The target is the peptide maturation system acyl carrier-related protein from Dorea.

Target sequence: MEIEKKLEDIFRYVGIDFGVNEKLRGENLLGIKIGLKARDLLIIYLKIEKMFKIKIPEKAIVNGEFNTYWSILNIIKNEKGIK

Starting nanobody, numbered sequentially along the chain: QVQLQESGGGLVAAGGSLRLSCAASGNTPFLHLMGWYRQAPGKERELVASIALWVFTSYADSVKGRFTISRDNAKNTVYLAMASLKPEDTAVYYCAAFDPRLVSLDDLDGITYNYWGQGTQVTVSS

All structures and binding outcomes here are computed predictions, not measurements.

Relative to the starting design, is the L33Y variant predicted to bind more tightly or more loosely?

Result: Neither; predicted affinity is about the same. In the binder's CDR1, Tyr33 rests against the target's Leu42 just as Leu33 does. New contacts elsewhere bring no net benefit, and the start remains the working design.

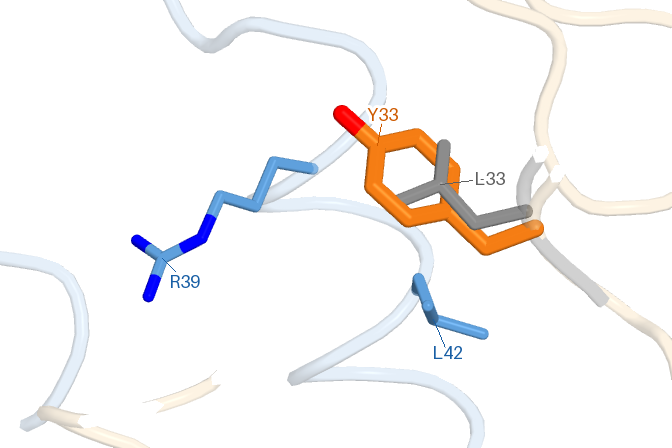
L33Y beside the target's Arg39 and Leu42, with the old side chain gray, the new one orange and target residues blue. In every panel, a dashed line is a polar contact in that particular model; the description keeps to bonds found in a majority of the models.

Is V55Y an improvement or a regression in modelled binding?

Result: A regression. Val55 in CDR2 lies against the target's Val62, whereas tyrosine finds no stable partner. The ring is probably too bulky for this spot, and valine stays.

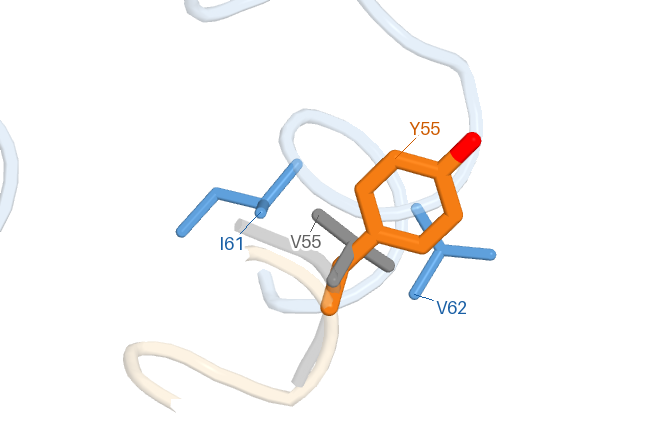
V55Y with the target's Ile61 and Val62.

If the working design acquires L105S, which way is binding expected to move?

Result: Probably nowhere. Leu105 in CDR3 touches the target's Leu46 and Lys50, and serine keeps only Lys50. The lost hydrophobic contact seems dispensable, but the substitution is not kept.

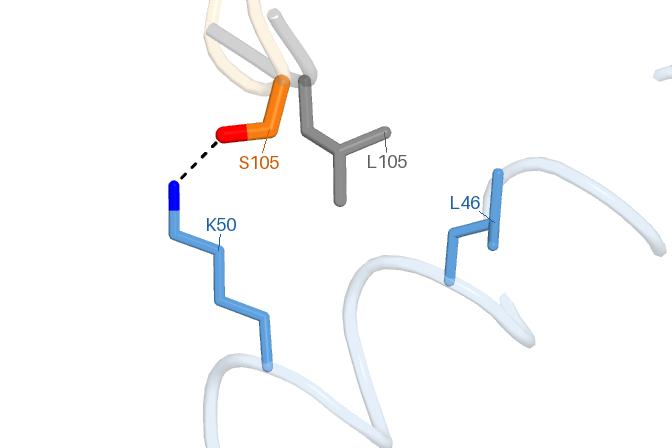
L105S with the target's Leu46 and Lys50.

What is the expected binding outcome of S58Y/P100Y?

Result: Likely comparable to the working design, which stands. In CDR2, position 58 trades a hydrogen bond to the backbone of the target's Ala38 for packing against Lys37. In CDR3, Tyr100 meets the target's Leu46 as proline does.

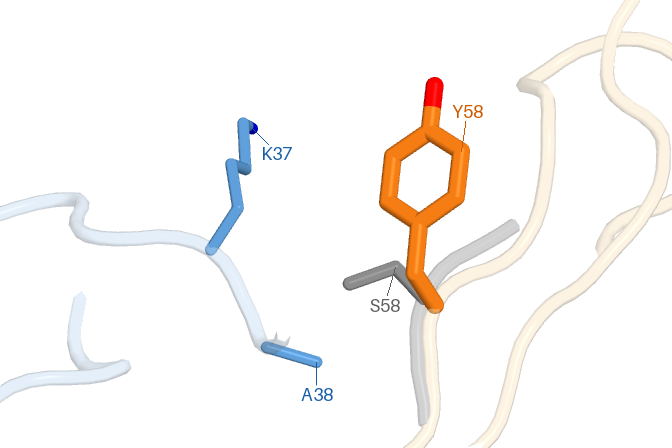
S58Y with the target's Lys37 and Ala38.

Is P100L a predicted gain-of-affinity substitution?

Result: No, modelled affinity is essentially unchanged. Leucine inherits proline's contact with the target's Leu46, while the binder's Leu105 loses Lys50. A larger hydrophobic group appears to add little, so proline remains.

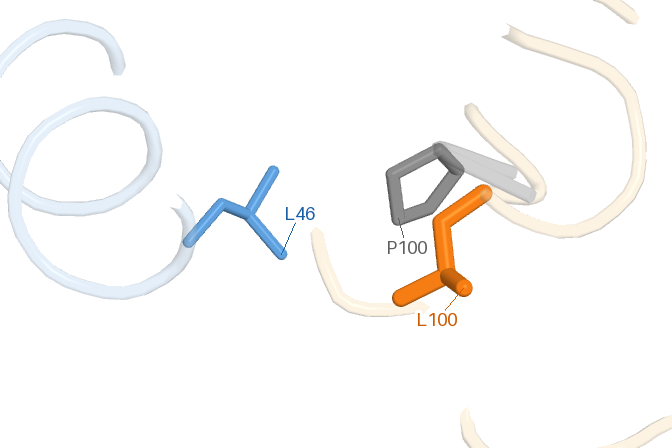
P100L with the target's Leu46.

Is D109E bad news for predicted binding?

Result: Neither bad nor good, and it is set aside. Asp109 in CDR3 only grazes the target's Tyr13, and the longer glutamate makes no lasting contact, so little is at stake.

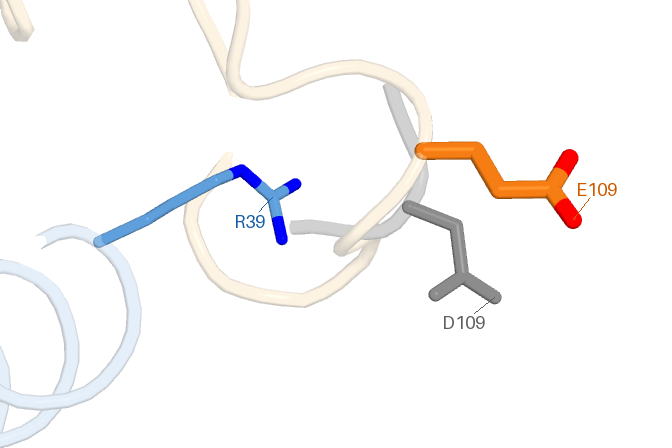
D109E with the target's Arg39.

Should we expect the L105R variant to bind more tightly or more loosely than the working design?

Result: Neither; predicted affinity roughly matches, and Leu105 stays. Arginine gives up the target's Leu46 and merely brushes Lys50. As with serine, losing leucine's packing costs nothing evident.

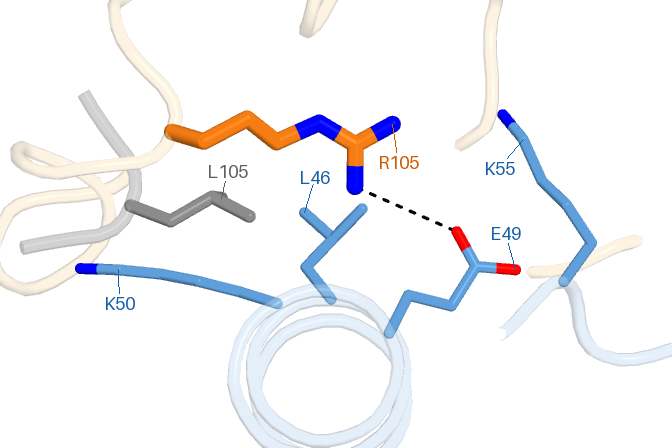
L105R with the target's Leu46, Glu49, Lys50 and Lys55, the old binder superimposed on the new pose.

In predicted binding, is P100R an improvement or a regression?

Result: An improvement, and it enters the working design. Arg100 keeps the contact with the target's Leu46 and adds a salt bridge to Glu49. Leucine and tyrosine cannot form that charge pair, which may explain the difference. The binder's His32, Leu53 and Phe98 also gain contacts, although Ser58 loses its hydrogen bond.

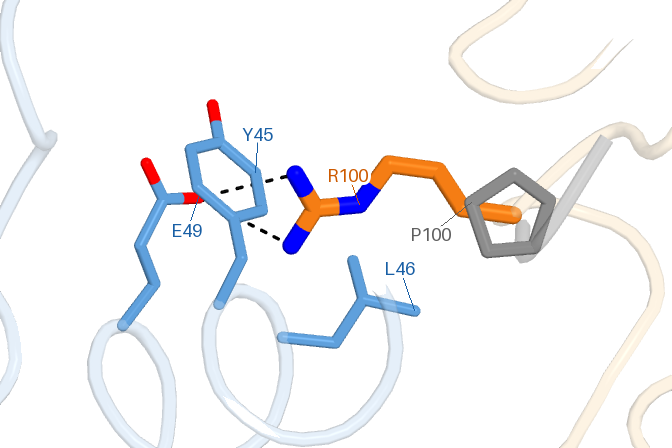
P100R with the target's Tyr45, Leu46 and Glu49.

Suppose the working design takes on D109R: where does modelled binding go?

Result: It stays about level, so aspartate is retained. Asp109 now hydrogen-bonds to the target's Tyr13. Arginine packs against that residue and makes backbone hydrogen bonds with it and Arg39. The position evidently tolerates either charge.

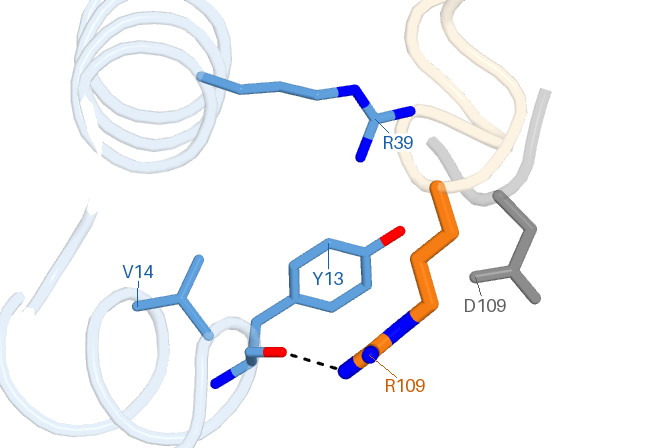
D109R with the target's Tyr13, Val14 and Arg39.

What does the prediction hold for V55S?

Result: Binding is likely to be severely impaired, and Val55 stays. Serine loses the target's Val62, and the contacts recently gained by the binder's His32, Leu53 and Phe98 disappear. Taken with the tyrosine variant, this suggests a need for a compact hydrophobic side chain.

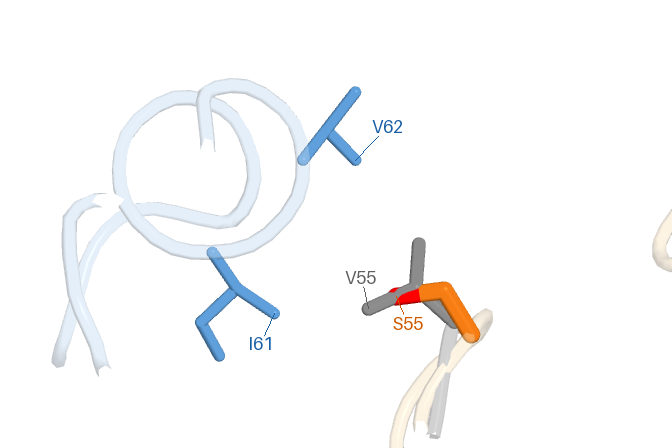
V55S with the target's Ile61 and Val62.

Does F56L raise predicted affinity?

Result: Yes, and it joins the working design. Phe56 in CDR2 touches the target's Leu30, Ala38, Leu41, Ile61 and Phe66, while leucine keeps only Leu41 and Ile61. Elsewhere, the binder's Leu33 reaches Arg39, Val55 reaches Ile61 and Ser58 reaches Lys37, though His32 and Leu53 shed contacts. Perhaps the smaller side chain lets its neighbours settle better; the contacts alone do not decide the matter.

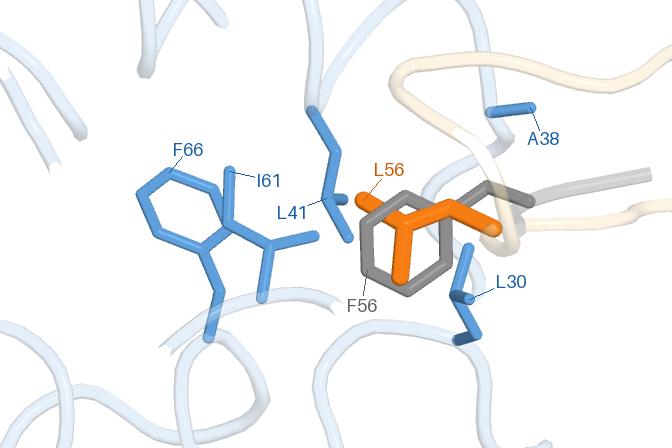
F56L with the target's Leu30, Ala38, Leu41, Ile61 and Phe66.

Is L53I/W54Y bad news for modelled binding?

Result: Yes, and the pair is dropped. In CDR2, Ile53 still meets the target's Leu42, Tyr45 and Ile61. Tyr54 preserves tryptophan's packing on Glu58, Ile61 and Val62, but not its hydrogen bond to Glu58. This step cannot tell us which substitution is responsible.

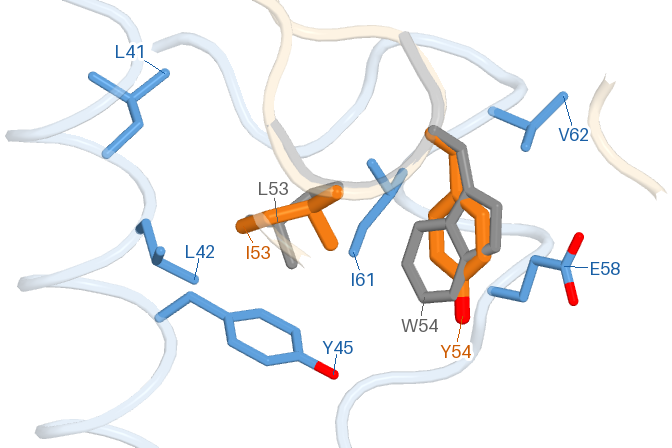
L53I/W54Y with the target's Leu41, Leu42, Tyr45, Glu58, Ile61 and Val62.

Is the I111Q variant predicted to be a tighter or a looser binder?

Result: Looser, so isoleucine remains. Ile111 in CDR3 packs against the target's Arg39 and Ile43 and makes a backbone hydrogen bond with Arg39. Polar glutamine holds none of these, and the salt bridge from the binder's Asp106 to Lys50 also vanishes. Isoleucine probably anchors this stretch of the loop.

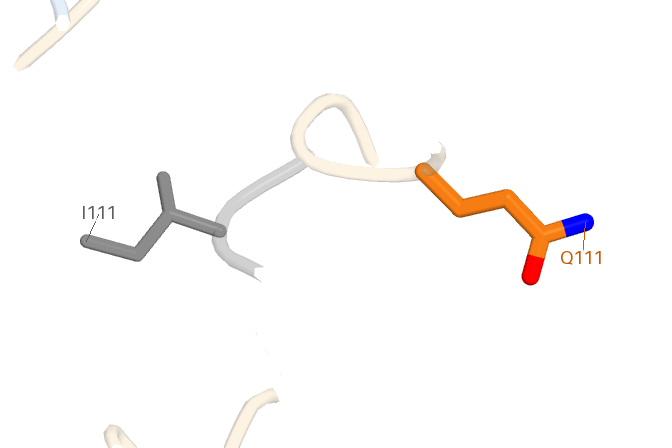
I111Q, with the old binder superimposed on the new pose and no target residue near enough to draw.

Does H32Y/L105D count as an improvement or a regression in computed binding?

Result: An improvement, and both are carried forward. By now His32 in CDR1 touches only the target's Leu42, whereas Tyr32 spans Leu42, Tyr45 and Leu46. Asp105 gives up leucine's packing and is only just in reach of Lys50. The ring's wider coverage is a plausible cause, but neither substitution is tested alone.

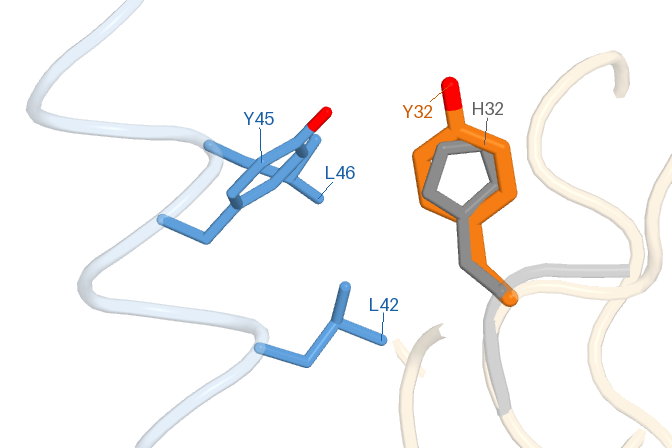
H32Y with the target's Leu42, Tyr45 and Leu46.

If the working design now acquires Y32D, which way is binding expected to move?

Result: Downward, most likely. Aspartate retains the target's Leu42 but loses Tyr45 and Leu46. A short, charged side chain seems ill suited to this largely hydrophobic helix face, and Tyr32 is kept.

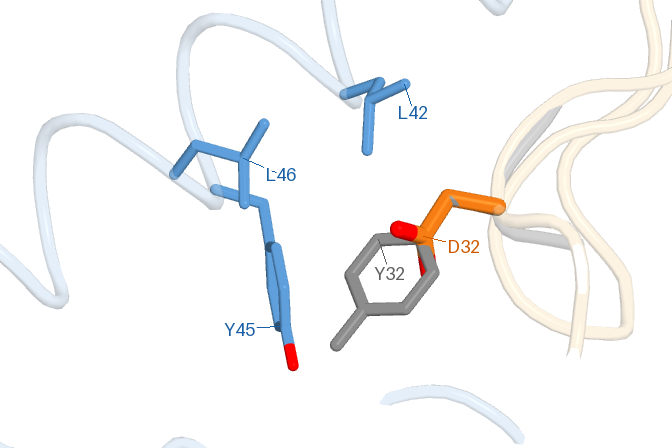
Y32D with the target's Leu42, Tyr45 and Leu46.

What binding outcome should we expect from L53V/Y59W?

Result: Likely a large impairment, and neither is adopted. The shorter Val53 keeps the target's Tyr45 but loses Leu42 and Ile61. At position 59 in CDR2, either ring only skims Lys37. The lost packing makes valine the likelier cause, though the pairing leaves that unproven.

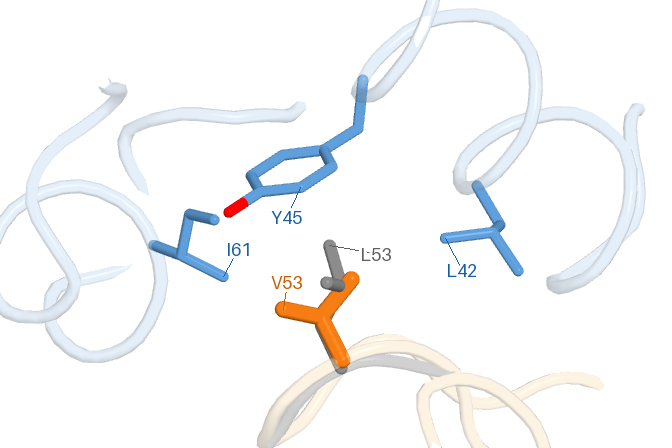
L53V with the target's Leu42, Tyr45 and Ile61.

Is A52P predicted to increase affinity?

Result: No, predicted affinity falls sharply, and alanine stays. Ala52 in CDR2 sits against the target's Ala38. With proline the complex cannot be placed reliably, so there are no new contacts to interpret. Its rigid ring may distort the loop.

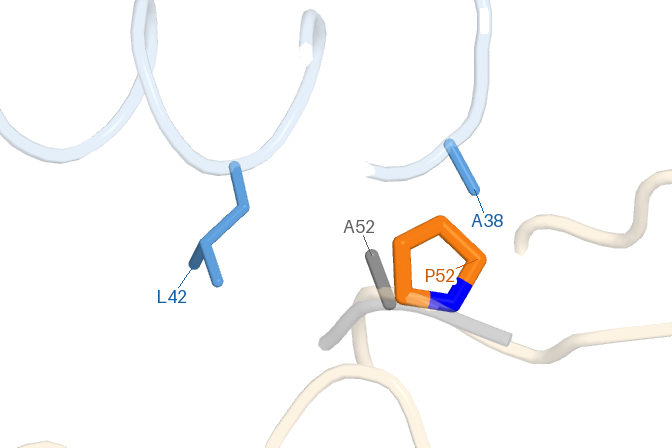
A52P with the target's Ala38 and Leu42.

Is W54G bad news for predicted binding?

Result: No, it makes little difference, and tryptophan is retained. Glycine forfeits the hydrogen bond to the target's Glu58 and the packing on Glu58, Ile61 and Val62. The contacts do not explain this tolerance, but it cautions against blaming that same lost bond for the outcome of L53I/W54Y.

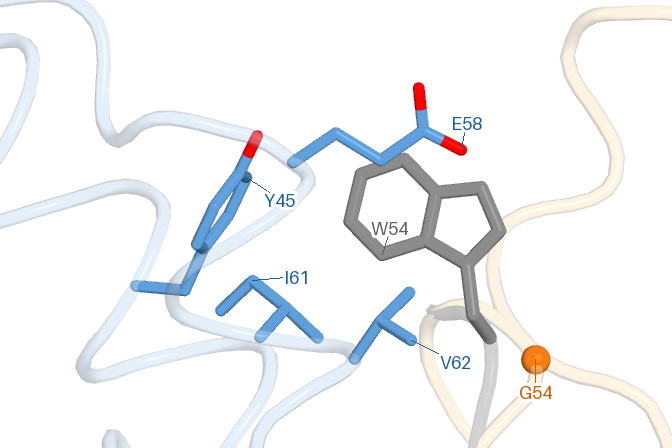
W54G with the target's Tyr45, Glu58, Ile61 and Val62.

The best design overall carries H32Y/F56L/P100R/L105D. It is predicted to bind far better than the start, and its interface is modelled with confidence.

Final sequence: QVQLQESGGGLVAAGGSLRLSCAASGNTPFLYLMGWYRQAPGKERELVASIALWVLTSYADSVKGRFTISRDNAKNTVYLAMASLKPEDTAVYYCAAFDRRLVSDDDLDGITYNYWGQGTQVTVSS

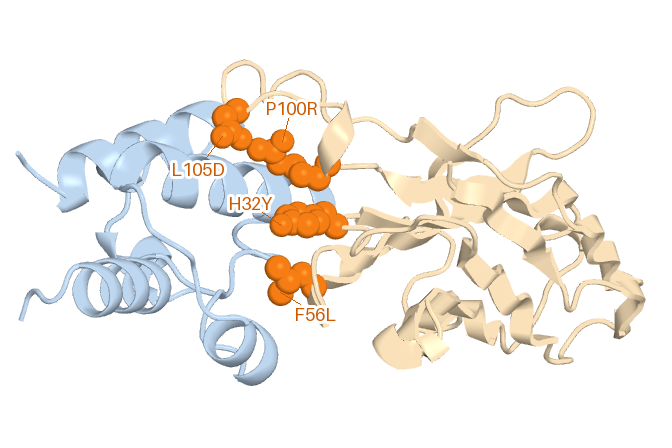
The final complex, with the target pale blue, the binder pale orange and side chains that differ from the start as orange spheres.

What, then, does this target want from a binder? The predictions favor hydrophobic coverage of two helical patches. On the target's Leu42, Ile43, Tyr45 and Leu46, they favor the binder's aromatic Tyr32 and aliphatic Leu53 and Ile111. On the target's Leu41, Ile61 and Val62, they favor a compact Val55 and leucine over phenylalanine at 56, with a small Ala52 nearby against Ala38.

Among the binder's charged residues, arginine is preferred at 100, although its salt bridge to Glu49 is not a steady feature of the final model, and Asp106 pairs with the target's Lys50. Binder positions 33, 54, 105 and 109 look more forgiving. The predictions argue against proline at 52, tyrosine or serine at 55, aspartate at 32 and glutamine at 111, and, less certainly, against replacing Leu53 with a beta-branched residue.